# Changing a minibinder's interface with an Acinetobacter integrase domain protein

The target is an integrase DNA-binding domain-containing protein from the Acinetobacter calcoaceticus/baumannii complex.

Target sequence: MAKQIKPLSSTQCESAKPKEKDYSLYDGQGLILFVRKNGSKVWRFKYKRPNGKDGLMTLGNYPALTLKEARERRGIYLNQLANDIDPINQIKIEEAKNSDEFSFERIARAWHAAYKQQVNGMRIPLEKP

Starting minibinder sequence: HLTKIEEELIDVFDEMVEEMREEYRKEPPKDPSLQVLIPFKGNYFIMDIEYDKEKKDIFIEVRPVN

This is the structural model for those sequences.
């Protein structure tokens, strides 16, 4: 890309205002502050997975996760990618120490039932009826 | 009957789906497959999204990260 991305400042993150539509602010190297219409702000990391497919990690809400902390996480993930390790695959198991996926089956059934589809997957049209 | 926490997670999933519908309607992806990591209250979930340009739809599966 010929375009350079200017890194975000803490002031830009703090002062970002909601707009009619959701929008993104870019820090470069895949780190995004996603600003929703309702005013909430969430950090995301968008990247190319080692298998060539797209990956998107929701890192956490701003300001609970600060710009500095979001950048630190990006640094870890970029290092993993440099070693051909997919960050999404590193988020396994041992993280869920006080939970054992309470009620996921109940949640999945309710969610699929709301779309009137089978539990194992949902096909959702891009156009609204 | 769903608990408040269960309803919140469903809202998180629905929000992601609507964001992807809008994004893909505006600009179809070059690569049809996307994997999304979603944290929620100390847990993680994976949403696998597959775009079908012929059907103009997306196929979605969600699973917990063990």
């Amino acid at each position: 890309m010929a375009k350079q991305i200017k890194p975000l400042s803490s002031t830009q993150c703090e002062s970002a205002k909601p707009k009619e539509k959701d929008y993104s602010l870019y820090d470069g190297q895949g780190l995004i502050l996603f600003v929703r219409k309702n005013g909430s702000k969430v950090w995301r990391f968008k990247y190319k997975r080692p298998n060539g497919k797209d990956g998107l990690m929701t890192l956490g809400n701003y300001p609970a996760l600060t710009l500095k902390e979001a950048r630190e996480r990006r640094g870890i993930y970029l290092n993993q990618l440099a070693n051909d390790i997919d960050p999404i695959n590193q988020i396994k198991i041992e993280e869920a120490k006080n939970s054992d996926e309470f009620s996921f089956e109940r949640i999945a059934r309710a969610w699929h039932a709301a779309y009137k589809q089978q539990v194992n997957g949902m096909r959702i049209p891009l156009e609204k009826p | 009957h769903l608990t408040k926490i269960e309803e919140e997670l469903i809202d998180v999933f629905d929000e992601m789906v609507e964001e992807m519908r809008e994004e893909y309607r505006k600009e179809p992806p070059k690569d049809p497959s996307l994997q999304v990591l979603i944290p929620f209250k100390g847990n993680y979930f994976i949403m696998d999204i597959e775009y079908d340009k012929e059907k103009k739809d997306i196929f979605i599966e969600v699973r917990p990260v063990n």

All structures and binding effects described here are predicted by computation, and none has been measured.

## The strands and their target partners

Trial 1 changes Gln35 to Ala in the binder's first strand, and the modelled interface improves. Glutamine hydrogen-bonds to target Arg49 and touches Ile88. Alanine gives up both interactions, but still rests against Arg49 and keeps the backbone hydrogen bonds to target Asp54 and Leu56. A small side chain may let the paired strands settle together more easily. Ala35 is carried forward in the incumbent, the best design so far, on which each trial builds.

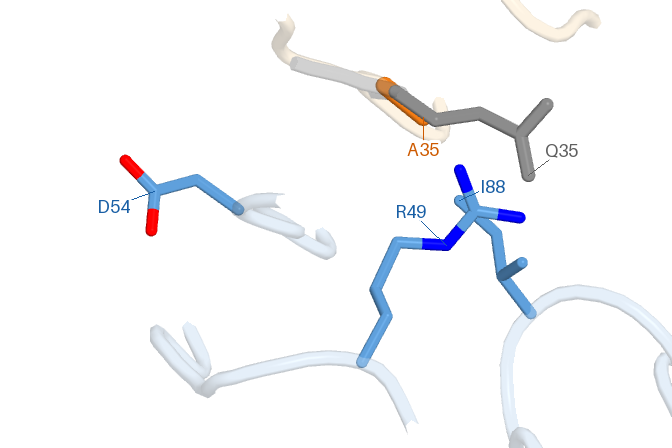
Binder Gln35 to Ala, with the old side chain in gray, the new one in orange, and target Arg49, Asp54 and Ile88 in blue. Each close-up shows one of several predicted models, with close polar atoms joined by dashes; the discussion ignores those that don't recur across predictions.

Trial 2 combines Phe45 to His in the binder's second strand with Lys56 to Arg in its third. The predicted effect is strongly negative, leaving no reliable binding arrangement. Phe45 had packed against target Phe102 and Phe104, whereas Lys56 bonded to target Leu126 through its backbone. A polar histidine in an aromatic cluster is a plausible cause, though neither change is tested alone.

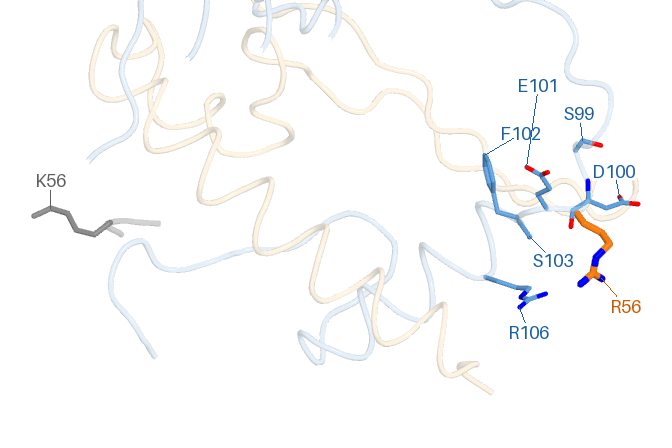
Binder Lys56 to Arg, with the variant laid onto the earlier pose and target Ser99 through Ser103 and Arg106 drawn.

In trial 3, binder Phe59 to Met leaves the modelled interface about as good as before. Both side chains lie along target Gly121, Met122 and Arg123, suggesting that this third-strand position does not require a ring. The incumbent keeps Phe59.

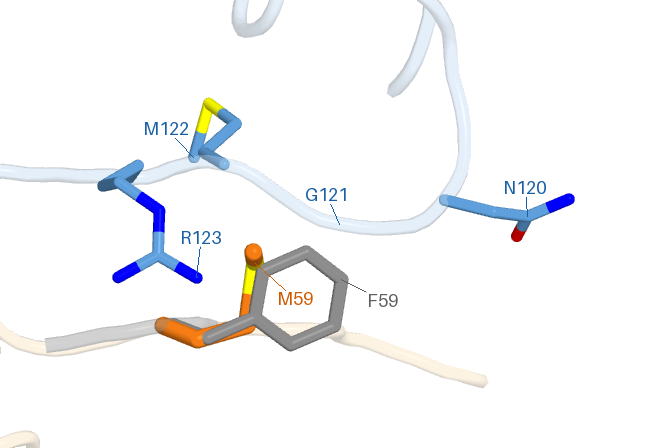
Binder Phe59 to Met beside target Asn120, Gly121, Met122 and Arg123.

With binder Ile46 to Pro in trial 4, the modelled interface deteriorates sharply. Isoleucine touches target Ile88, while the proline variant cannot be placed with confidence. Proline restricts the backbone and lacks an amide hydrogen, so it probably disrupts the second strand itself.

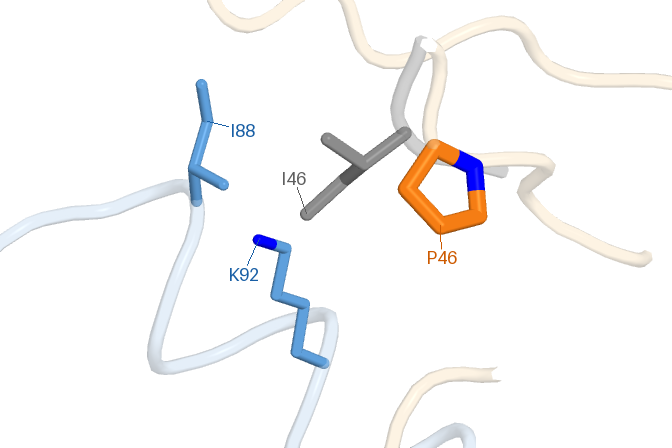
Binder Ile46 to Pro near target Ile88 and Lys92.

## The helix and the first strand

Trial 5 pairs Glu6 to Asn in the binder's helix with Leu37 to Ile in its first strand, and the predicted effect is negative. Glu6 forms a salt bridge with target Arg106, hydrogen-bonds to the Ser103 backbone and lies against Phe102 and Ile107. The shorter, neutral asparagine only grazes that region. Binder Ile37 preserves the strand pairing and the contacts with target Met57 and Ile88, but misses Ile91. Either loss could matter.

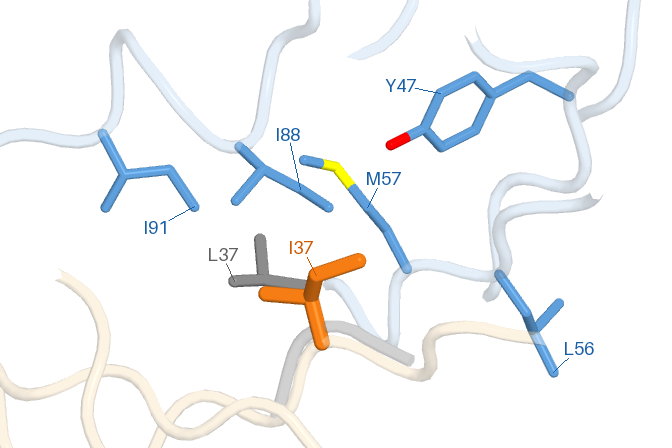
Binder Leu37 to Ile among target Tyr47, Leu56, Met57, Ile88 and Ile91.

Trial 6 changes Met16 to Gln in the binder's helix, and the modelled interface deteriorates. Both residues make only glancing contact with target Arg44, so the local contacts do not explain the result. Further along, binder Arg21 loses a hydrogen bond to the backbone of target Leu126, hinting at an indirect effect.

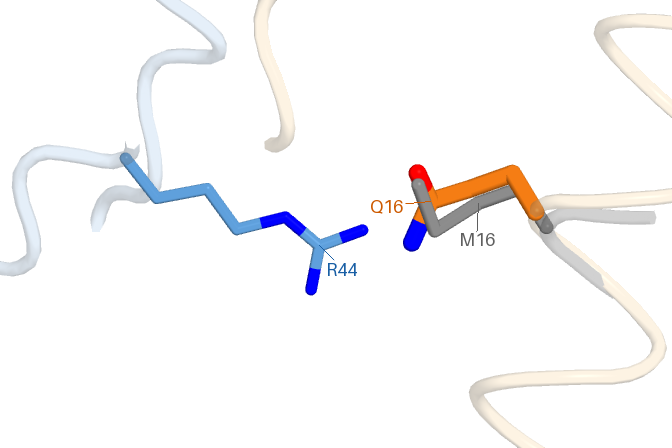
Binder Met16 to Gln near target Arg44.

## The loop and the strand edges

Trial 7 makes two binder changes, Asp31 to Gln in the loop after the helix and Leu34 to His in the first strand. Their predicted effect is strongly negative, and no dependable pose emerges. Asp31 had formed a salt bridge with target Lys48 while sitting near the like-charged Asp54. Binder Leu34 had covered target Asp54 and Gly55. Histidine may fit poorly there, but the loop change could also be responsible.

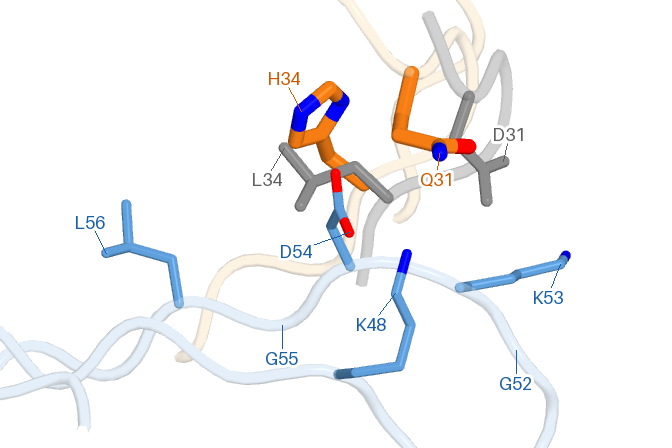
Binder Asp31 to Gln and Leu34 to His, with target Lys48 and Gly52 through Leu56.

When trial 8 combines binder Leu34 to Tyr with Ile60 to Phe, the modelled interface deteriorates severely. In the incumbent, Leu34 rests on target Asp54 and Gly55, and binder Ile60 pairs its backbone with target Met122. The variant has no trustworthy placement. Both changes put larger rings on strands that pair with the target, so crowding at either site is a reasonable guess.

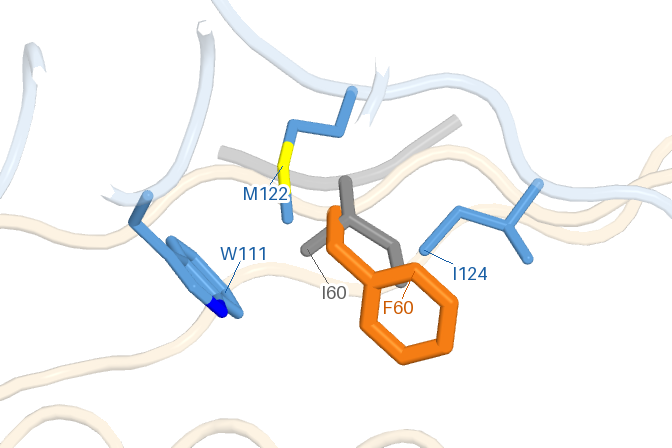
Binder Ile60 to Phe near target Trp111, Met122 and Ile124.

Trial 9 changes binder Asp31 to Asn and Asp57 to Glu, with a positive predicted effect. Asn31 gives up the salt bridge to target Lys48, but hydrogen-bonds to Asp54 and the Gly52 backbone, replacing a likely repulsion between acids with a favorable contact. In the binder's third strand, the longer Glu57 keeps the salt bridge to target Arg123 and reaches Ile124 and Pro125. Their separate contributions are unknown, and both changes enter the incumbent.

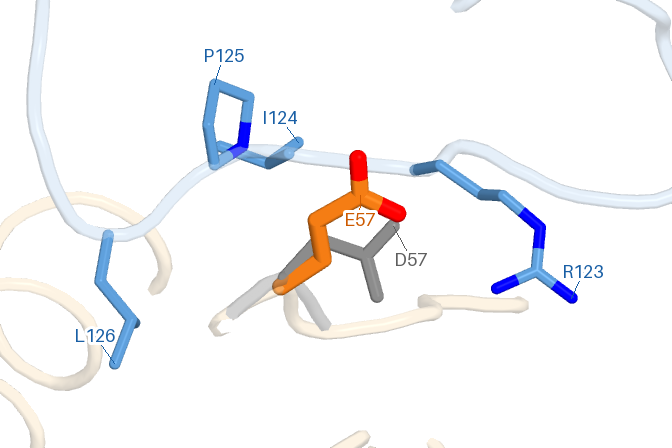
Binder Asp57 to Glu beside target Arg123, Ile124, Pro125 and Leu126.

Trial 10 joins Leu9 to Val in the binder's helix with the reversal Asn31 to Asp, and the modelled interface deteriorates. Val9 still touches target Ile107 and adds Phe102. Binder Asp31 recovers its salt bridge to target Lys48, but loses the asparagine's hydrogen bonds and again faces Asp54. This supports a preference for asparagine in the loop, although valine's weaker tendency to form helices could contribute.

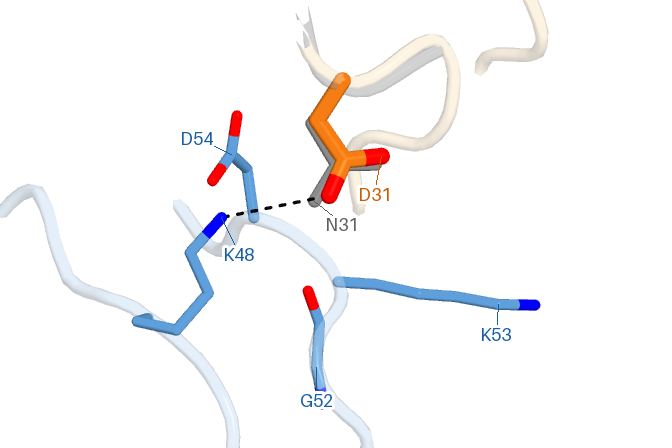
Binder Asn31 to Asp with target Lys48, Gly52, Lys53 and Asp54.

For binder Ala35 to Lys in trial 11, the predicted effect is strongly negative. The binder shifts, and this residue's backbone leaves target Asp54 and Leu56 to bond with Asp86. Binder Glu19 also loses target Phe34 and Arg44. A long, positive side chain probably cannot sit beside target Arg49 as alanine does, which fits the earlier preference for alanine over glutamine.

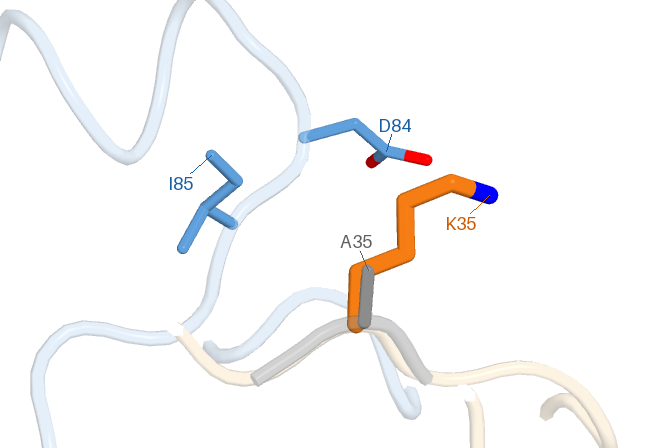
Binder Ala35 to Lys, with the old binder laid onto the new pose and target Asp84 and Ile85 drawn.

## The helix and the third strand

Trial 12 changes binder Glu19 to Tyr and Lys56 to Ile. The modelled interface deteriorates greatly, and the binder's position becomes uncertain. Glu19 had touched target Phe34 and formed a salt bridge with Arg44, a charge pairing that tyrosine cannot supply. Binder Lys56 had paired its backbone with target Leu126, and its replacement may also do harm.

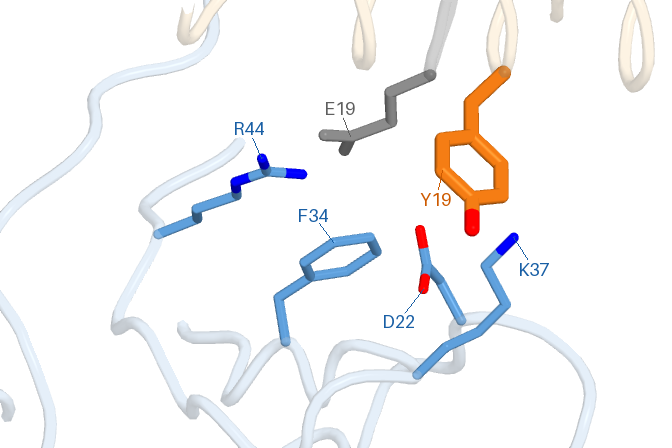
Binder Glu19 to Tyr, with the variant laid onto the earlier pose beside target Asp22, Phe34, Lys37 and Arg44.

Binder Phe59 to Leu, in trial 13, has an essentially neutral predicted effect. Leucine keeps contact with target Arg123 but loses Gly121 and Met122, while binder Phe45 and Ile46 regain target Phe102 and Ile88, respectively. As with methionine, the position appears tolerant. The incumbent is unchanged.

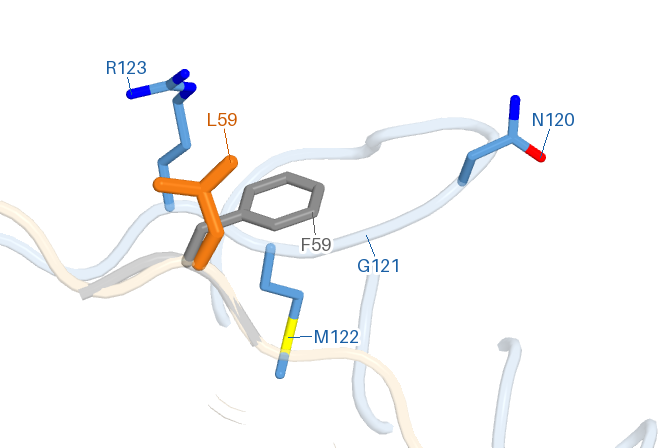
Binder Phe59 to Leu alongside target Asn120 through Arg123.

Trial 14 couples Tyr24 to Phe in the binder's helix with Leu34 to Lys in its first strand, and the predicted effect is strongly negative. Either ring at position 24 meets target Leu126. Binder Lys34 loses target Gly55 and forms no salt bridge with nearby Asp54, while binder Asn31 loses its hold on that aspartate. Suspicion falls on Leu34's replacement, though here, as in trials 7 and 8, a second change clouds the inference.

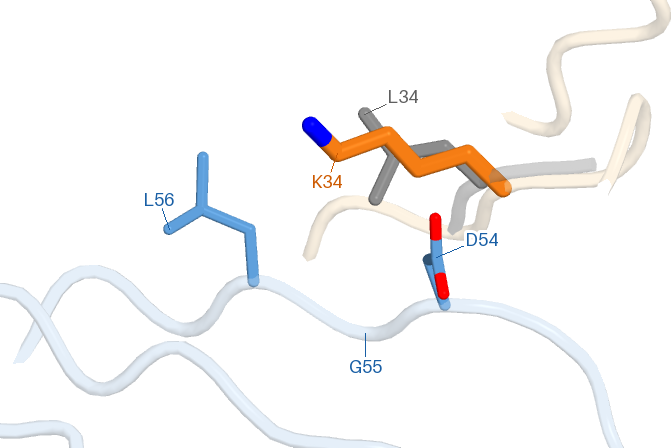
Binder Leu34 to Lys beside target Asp54, Gly55 and Leu56.

After binder Glu57 to Leu in trial 15, the modelled interface holds roughly level. Leucine keeps target Pro125 but loses Ile124 and the salt bridge to Arg123. Elsewhere, binder Ile60 picks up target Ile124. The salt bridge seems dispensable, perhaps because new packing compensates. Glu57 stays in the incumbent.

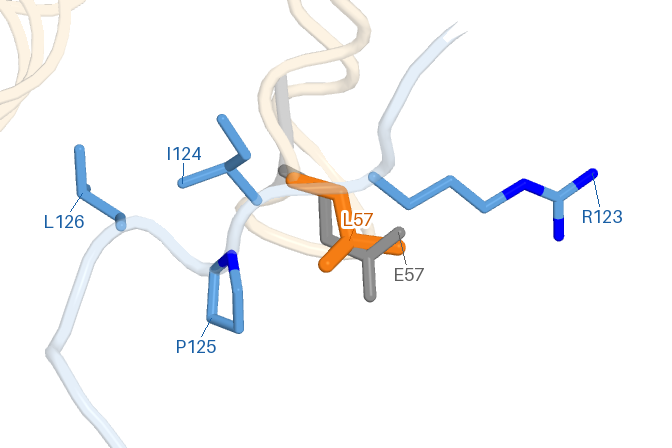
Binder Glu57 to Leu with target Arg123 through Leu126.

Trial 16 brings together binder Met20 to Lys and Phe59 to Tyr, and the modelled interface improves. In the helix, Met20 has no steady target partner, and lysine merely brushes target Leu56. Binder Tyr59 retains target Gly121 and Arg123 but loses Met122, while binder Phe45 regains target Phe102. These small differences do not clearly explain the gain or single out either change. Both are carried forward.

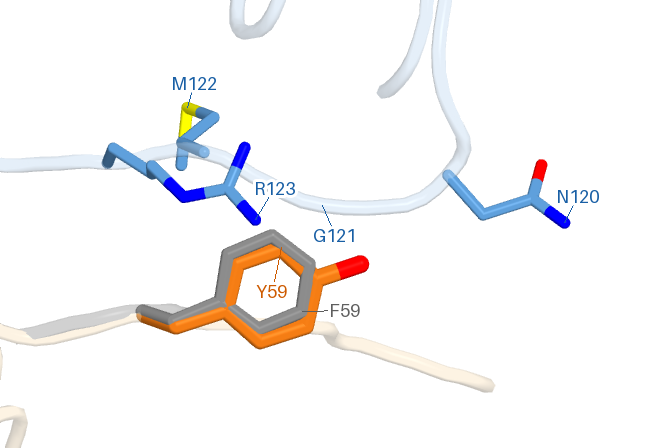
Binder Phe59 to Tyr next to target Asn120 through Arg123.

Trial 17 changes Glu15 to Gln in the binder's helix and Arg63 to Leu in its third strand, with a large negative predicted effect. Neutral Gln15 loses the salt bridge to target Arg36, whereas either residue at binder position 63 hardly reaches target Phe104. Binder Glu6 also loses target Phe102 and Ser103, and binder Ile10 loses target Ile107. The missing charge pair is a plausible cause, but an indirect effect of replacing Arg63 remains possible.

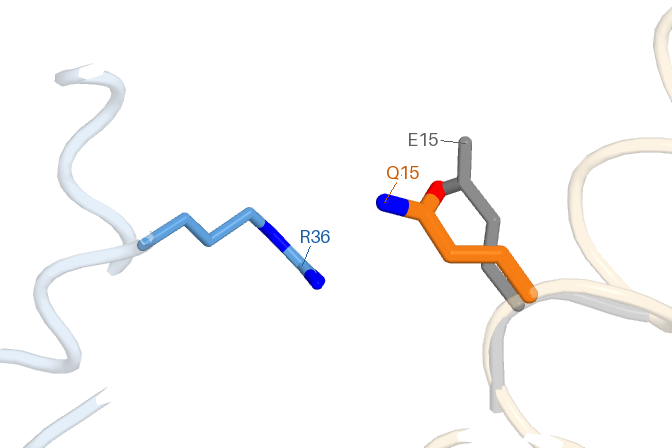
Binder Glu15 to Gln beside target Arg36.

## The whole interface

The best design overall comes from trial 16 and carries Met20 to Lys, Asp31 to Asn, Gln35 to Ala, Asp57 to Glu and Phe59 to Tyr. Its modelled interface is greatly improved over the start and is predicted with confidence.

Final sequence: HLTKIEEELIDVFDEMVEEKREEYRKEPPKNPSLAVLIPFKGNYFIMDIEYDKEKKEIYIEVRPVN

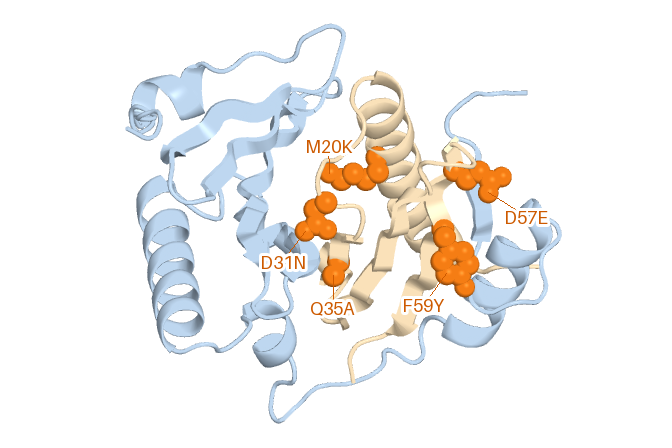
The final complex, with the target in pale blue, the binder in pale orange and side chains that differ from the start as orange spheres.

The predictions favor a binder that pairs backbones with two target segments, Asp54 to Thr58 and Met122 to Leu126. Along the first, they favor a small residue at binder position 35 and, less certainly, leucines at 34 and 37 and a neutral hydrogen-bonding side chain at 31. Along the second, binder positions 57 and 59 accept several side chains.

The favored design also covers target Phe102, Phe104, Ile107 and Trp111 with hydrophobic residues, including binder Leu9, Phe13, Phe45 and Val62. It keeps acids at binder positions 6, 15 and 19, opposite target Arg106, Arg36 and Arg44, respectively, although the evidence for each comes from paired changes.

In the binder, the predictions argue against proline at 46, lysine at 35 and glutamine at 16. Paired changes further suggest caution about making Phe45 polar, enlarging Ile60, replacing Leu34 or Lys56, or placing an acid beside target Asp54.